Client: The target is the thiamine biosynthesis protein ThiS from Epsilonproteobacteria: MLVCDGVNGMKKVWINGEEREFLDALTLLEMIESLGIMEKVMAAAVNTQIIKQAEWGAFIPKAGDRIELLQFVGGGER

The starting nanobody, numbered sequentially, is: EVQLVESGGGVVQPGGSLRLSCAASGSTFTIRYSAWYRQAPGKQRELVALITSRGTTRSADSVKGRFTISRVNAKDTVYLQMNSLRPEDTALYYCYMALYIRGRYRGYWGQGTLVTVSS

Predicted starting complex, target first:
């Protein structure tokens, strides 16, 4: 039973298999927006559970959560 | 090297106001989001207010209607306007910024500025 936070007020989560650190209070919507990919993300899952886009602003991921973001990459990447 | 410089803390009577400032300097960056957290003695650091890259703000219930976060992008500065201060607002206030620098996402904390509300 471990809480994986590296600094008081921070949490670590996994985004598409890469560990990243965010403020503990950030919602899923705020995390996606902070990554600069808001308009590219089609779907989000947290610990294999799909979180509907309408719920992203109310969902606060916990330390250690595994977040999978499905993005469009074919037309938007340089 | 990026530095966050906080200012504006001090001693104030209940019902008073303070404005905290947090300025980022040292490199070319994009601010992805900014927040103010606070920590009172014996308590965990808690969110006070957050402003996103798009300018959307969110505040803790305990400070809604009294505290306002804002940003001046030209100065790379985030502010916390604190009105109607109460003794329970006494805490060390920390600025946080998530910055994007040369393709890397990094978070930075200030060293904190003390706010004391007492008669």
């Amino acid at each position: 039973m471990l809480v994986c936070d590296g600094v008081n007020g921070m949490k670590k989560v996994w985004i598409n298999g890469e560990e990243r650190e965010f403020l503990d209070a950030l919602t899923l919507l705020e995390m996606i927006e902070s990554l600069g990919i808001m308009e590219k993300v089609m779907a989000a899952a947290v610990n294999t559970q799909i979180i509907k886009q309408a719920e992203w602003g109310a969902f606060i991921p916990k330390a250690g959560d595994r977040i999978e973001l499905l993005q469009f990459v074919g037309g938007g990447e340089r | 090297e990026v530095q966050l410089v906080e200012s504006g803390g001090g001693v104030v009577q209940p019902g008073g106001s303070l404005r905290l400032s947090c300025a980022a300097s040292g490199s070319t960056f994009t601010i992805r989001y900014s927040a103010w957290y606070r920590q009172a003695p014996g308590k965990q650091r808690e969110l006070v207010a957050l402003i996103t890259s798009r300018g959307t703000t969110r505040s803790a219930d305990s400070v809604k209607g009294r505290f306002t976060i804002s940003r001046v992008n030209a100065k790379d500065t985030v502010y916390l306007q604190m009105n109607s201060l109460r003794p329970e607002d006494t805490a060390l206030y920390y600025c946080y910024m998530a910055l994007y620098i040369r393709g890397r996402y990094r978070g930075y904390w200030g060293q904190g500025t003390l706010v004391t509300v007492s008669s």

Consultant: All structures and binding effects described here come from prediction, not laboratory measurement.

Client: What does Arg32Lys/Ala35Tyr do?

Consultant: It ranks far lower, with no reliable pose. In CDR1, the starting Arg32 hydrogen-bonds to the backbone of the target's helical Ser34 and Leu35, while Ala35 just grazes target Leu23. Tyrosine may crowd that spot, though the mutations aren't tested separately.

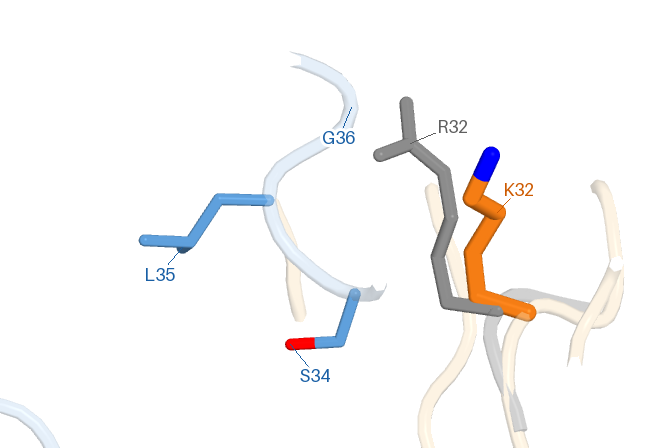
Arg32Lys overlaid on the baseline pose near target Ser34 and Leu35, with the old side chain gray, the new orange and target residues blue. The close-ups each come from a single predicted structure, whose polar contacts are dashed; the discussion ignores those that don't recur across predictions.

Client: And Thr30Ser/Tyr33Arg/Arg54Ser?

Consultant: The calculation strongly disfavors it and settles on no pose. Binder Tyr33, in CDR1, lies against target Leu23, Leu26 and Ser34 and hydrogen-bonds to the Leu23 backbone. A charge probably suits those leucines poorly. Binder Thr30 and Arg54 had little or no contact.

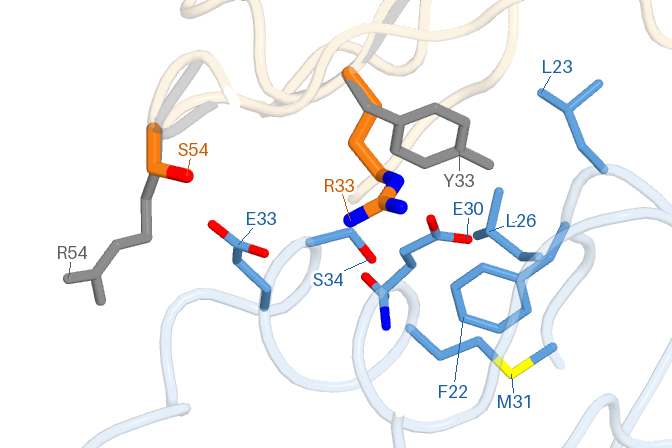
Tyr33Arg/Arg54Ser overlaid on the baseline pose near target Leu23, Leu26 and Glu33.

Client: How about Arg32Glu/Tyr105Phe?

Consultant: Predicted binding is much weaker, and the pose is uncertain. Glutamate cannot donate the hydrogen bonds that binder Arg32 plausibly offers the target's backbone carbonyls. Tyr105, in CDR3, rested on target Ser34, and losing its hydroxyl could also matter.

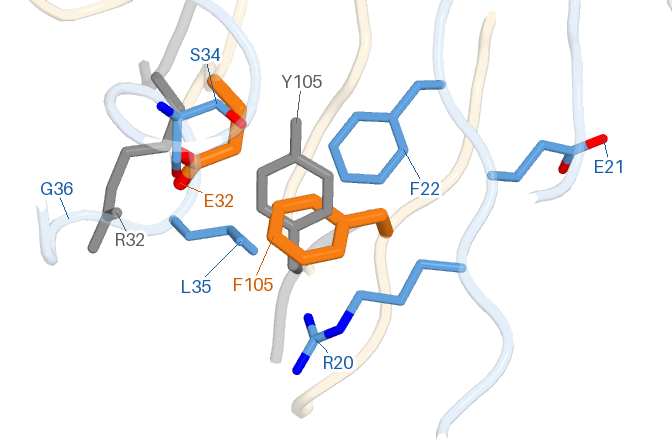
Arg32Glu/Tyr105Phe near target Arg20, Ser34 and Leu35.

Client: What happens with Thr28Asp/Tyr33Asp?

Consultant: It ranks lower. Binder Asp33 hydrogen-bonds to target Ser34 but gives up tyrosine's contacts with Leu23 and Leu26, which probably outweighs the gain. Binder position 28 makes no steady contact either way.

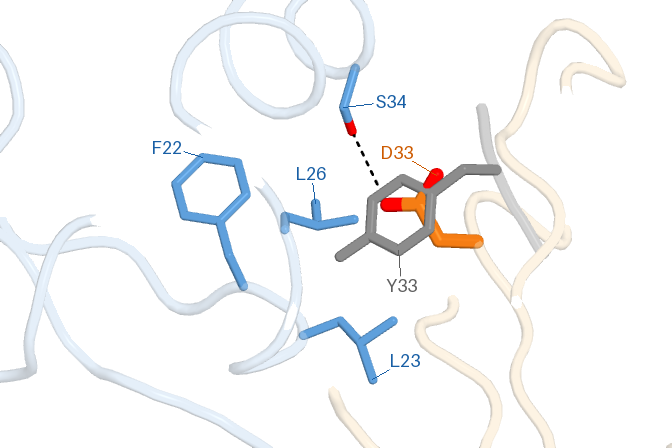
Tyr33Asp near target Leu23, Leu26 and Ser34.

Client: What about Leu50Trp/Thr52Tyr/Arg54Lys?

Consultant: It comes out far behind in the prediction, without a dependable pose. These CDR2 residues only brushed the target, around Leu23, Leu26, Glu30 and Glu33. The large rings may simply not fit there.

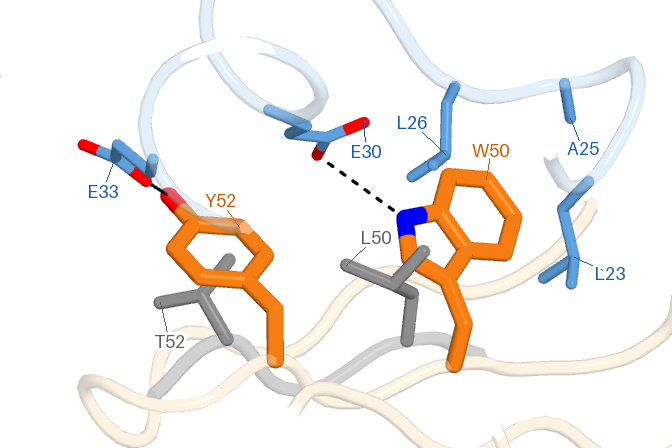
Leu50Trp/Thr52Tyr near target Leu26, Glu30 and Glu33.

Client: And Arg32Tyr/Tyr33Asp/Arg54Ser?

Consultant: It ranks far lower, with no trustworthy pose. Both CDR1 residues that gripped target Ser34 and the nearby leucines are replaced. Asp33 still allowed a pose earlier, so losing one or both binder arginines may add to the damage.

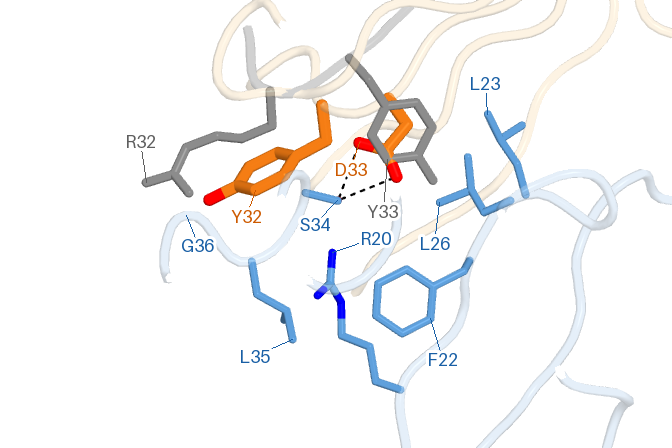
Arg32Tyr/Tyr33Asp near target Leu23, Ser34 and Leu35.

Client: How does Tyr33Asn/Arg54Ser fare?

Consultant: Predicted binding is far weaker, and no clear pose emerges. Asparagine is neutral but short and polar, probably a poor cover for target Leu23 and Leu26. Removing the binder's positive charge near target Glu33 may contribute.

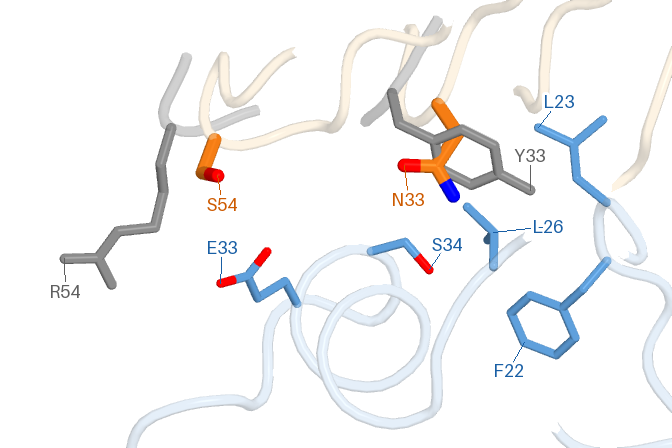
Tyr33Asn/Arg54Ser near target Leu23, Leu26 and Glu33.

Client: What does Arg32Lys/Tyr105Asp give?

Consultant: It ranks higher and becomes the baseline. Binder Asp105 trades tyrosine's contact with Ser34 for a salt bridge to Arg20, on a target strand, a plausible source of the gain. Lys32 keeps the backbone hydrogen bond to target Ser34 but not Leu35. Binder Leu50 now meets target Glu30, and Thr52 hydrogen-bonds to Glu33. Since lysine is tolerated here, Ala35Tyr looks the likelier problem in the first mutant.

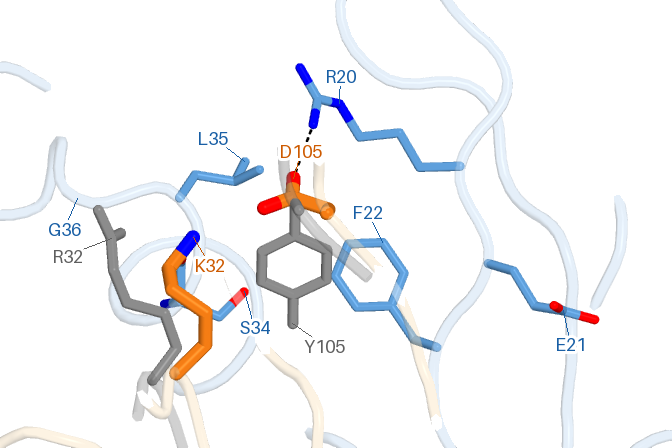
Arg32Lys/Tyr105Asp near target Arg20, Ser34 and Leu35.

Client: And Lys32Arg/Tyr33Pro/Asp105Tyr?

Consultant: It is heavily disfavored by the calculation, with no firm pose. The reversions restore the starting residues, so proline is the only difference from the starting nanobody. It probably cannot replace tyrosine's reach toward target Leu23 and Leu26, and may distort CDR1.

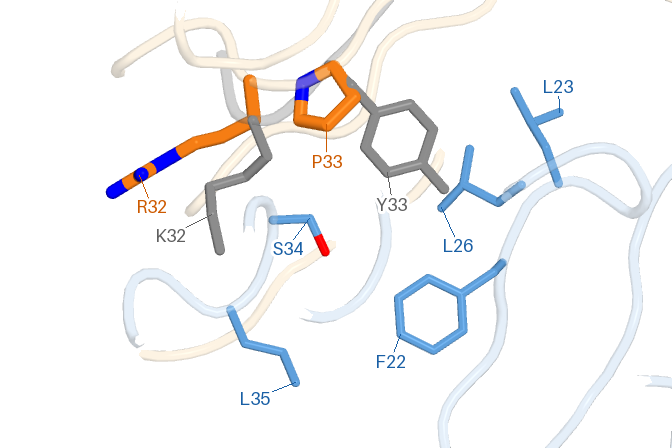
Lys32Arg/Tyr33Pro overlaid on the baseline pose near target Leu23, Leu26 and Ser34.

Client: How about Tyr33Leu/Ser53Ala?

Consultant: It comes out ahead in the prediction, and both mutations carry forward. Binder Leu33 keeps a hydrophobic contact with target Leu26, while Ala53, in CDR2, loses serine's faint touch on Glu33. Framework Tyr37 regains contact with target Gly9. Yet the hydrogen bonds from binder positions 32, 33 and 52 disappear, so the contacts don't readily explain the improvement.

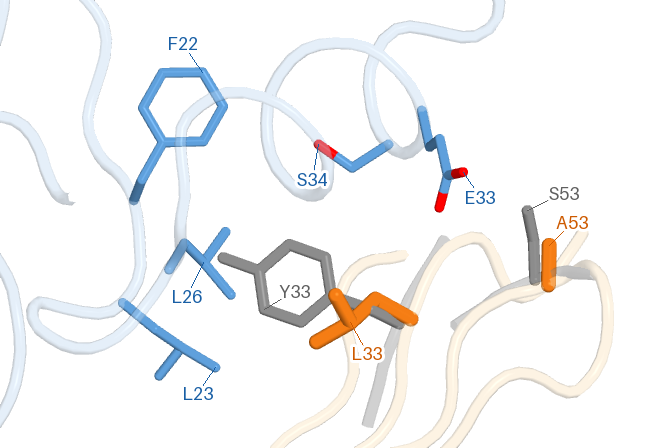
Tyr33Leu/Ser53Ala near target Leu23, Leu26 and Glu33.

Client: What about Arg54Asp/Arg58Lys?

Consultant: It ranks far lower and has no reliable pose. Arg58, in CDR2, forms a salt bridge with target Glu30 and hydrogen-bonds to the backbone of Ala25, in a loop. Lysine keeps the charge but may not serve both partners, and binder Asp54 could repel target Glu33.

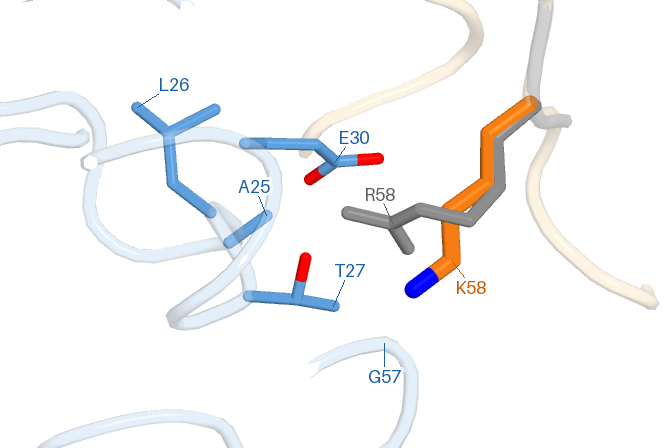
Arg58Lys overlaid on the baseline pose near target Ala25 and Glu30.

Client: And Leu50Arg/Arg58Asn?

Consultant: Predicted binding is much weaker, with the pose unresolved. Binder Asn58 cannot form the salt bridge to target Glu30. Arginine at 50, where leucine leaned on that glutamate, apparently doesn't compensate.

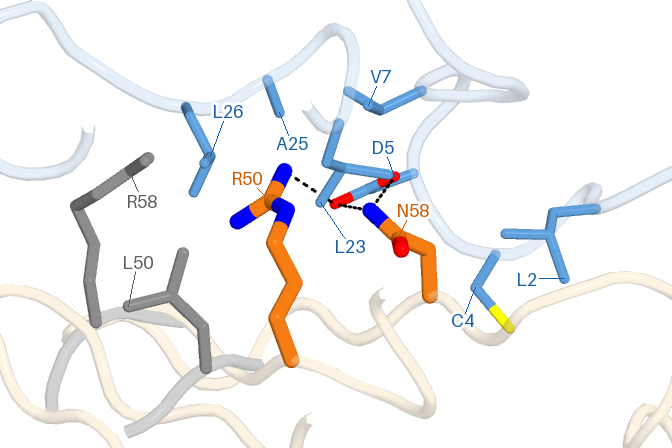
Leu50Arg/Arg58Asn near target Leu23, Ala25 and Leu26.

Client: What happens with Leu33Asn/Tyr96Ile?

Consultant: It falls far behind in the prediction, and the pose shifts. Binder Asn33 touches target Leu23 instead of Leu26. Ile96, in CDR3, keeps tyrosine's partners Met10 and Leu23 and adds Gly9. However, framework Tyr37 loses target Gly9, Leu23 and its hydrogen bond to the Ala25 backbone, suggesting a poorer overall fit.

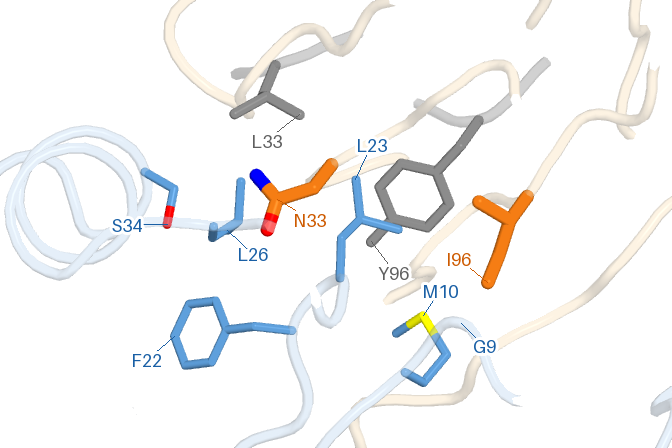
Leu33Asn/Tyr96Ile near target Met10, Leu23 and Leu26.

Client: How does Leu33Asn/Arg58His do?

Consultant: The calculation disfavors it sharply and finds no convincing pose. A polar residue replaces the leucine against target Leu26, and histidine, shorter and mostly neutral, is unlikely to match arginine's hold on Ala25 and Glu30.

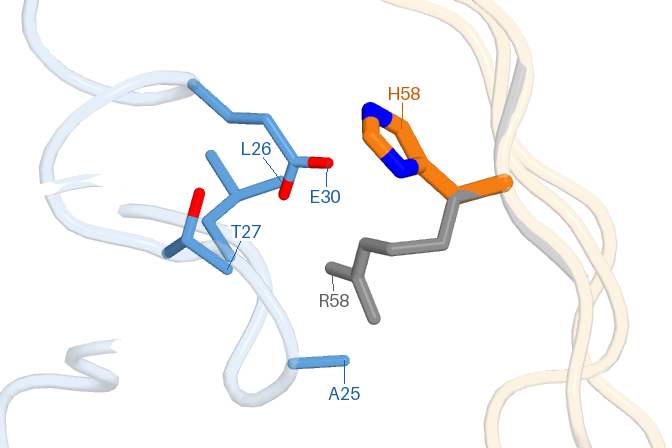
Arg58His overlaid on the baseline pose near target Ala25 and Glu30.

Client: And Thr52Asn/Arg58His/Asp105Trp?

Consultant: It ranks far lower, again without a dependable pose. The binder loses the charges that paired with target Glu30 and Arg20, a likely cost. Thr52 had only glancing contacts with target Glu30 and Glu33.

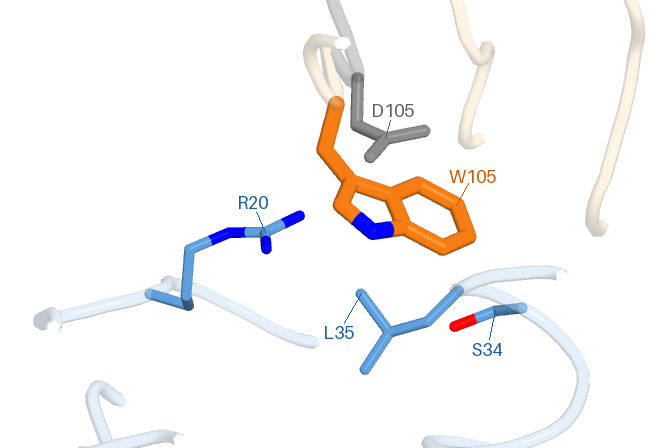
Asp105Trp overlaid on the baseline pose near target Arg20 and Ser34.

Client: What does Thr52Met/Ala98Leu/Arg102Asp do?

Consultant: Predicted binding is stronger, making this the baseline. Binder Met52 settles against target Glu30, perhaps because its flexible chain reaches further than threonine. In CDR3, Leu98 grazes target Ser34, and position 102 still has no steady contact. Binder Lys32 also recovers its hydrogen bond to the Ser34 backbone. No single mutation can be credited.

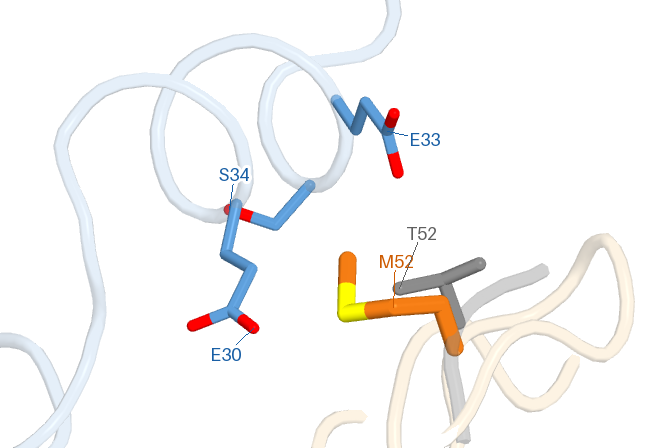
Thr52Met near target Glu30, Glu33 and Ser34.

Client: How about Met52Lys/Arg54His/Tyr96Phe?

Consultant: It comes out far behind in the prediction, with no clear pose, so the baseline stays. Binder Arg54 had by now formed a salt bridge with target Glu33, which histidine would probably lose. Replacing Met52 against Glu30, or removing Tyr96's hydroxyl beside Met10 and Leu23, may also hurt.

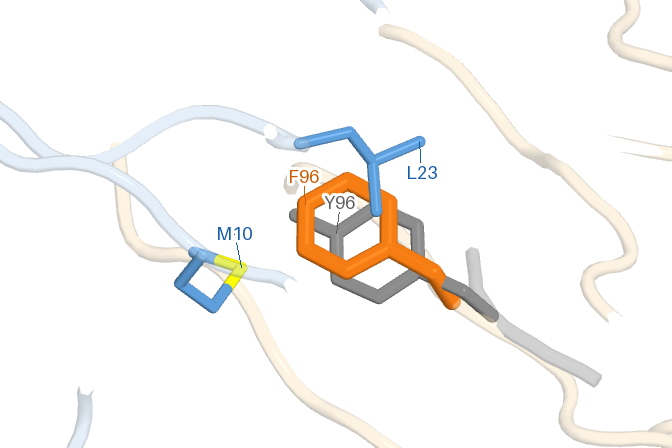
Tyr96Phe near target Met10 and Leu23.

Client: Which design is best overall?

Consultant: The one carrying Arg32Lys/Tyr33Leu/Thr52Met/Ser53Ala/Ala98Leu/Arg102Asp/Tyr105Asp, which ranks far higher than the start and has a confidently predicted interface: EVQLVESGGGVVQPGGSLRLSCAASGSTFTIKLSAWYRQAPGKQRELVALIMARGTTRSADSVKGRFTISRVNAKDTVYLQMNSLRPEDTALYYCYMLLYIDGRDRGYWGQGTLVTVSS

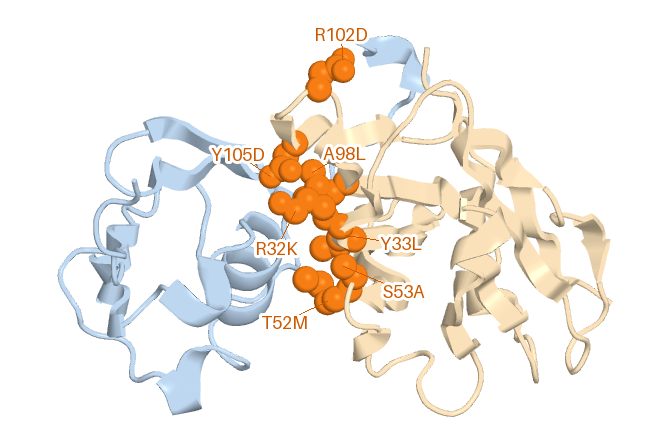
The final complex, with the target pale blue, the binder pale orange and side chains that differ from the start as orange spheres.

Client: What does this target want from a binder?

Consultant: The predictions favor hydrophobic cover for its exposed nonpolar residues: binder Leu33 on target Leu26, and Tyr96 and Trp109 on Met10 and Leu23. Framework Tyr37, never mutated, also covers Leu23 and hydrogen-bonds to target Asp24 and the Ala25 backbone.

Along the target's helix, they favor binder Arg58 and Arg54 pairing with Glu30 and Glu33, flexible nonpolar Leu50 and Met52 against Glu30, and lysine or arginine at 32 bonding to the Ser34 backbone. Binder Asp105 arrived in a favored mutant, but its salt bridge to target Arg20 is absent from the final interface, so its role is less certain.

They argue against charged residues, asparagine or proline at binder position 33, large rings at 35, 50 and 52, and replacing Arg54 or Arg58. Because every mutant combined mutations, these position-by-position preferences remain inferences.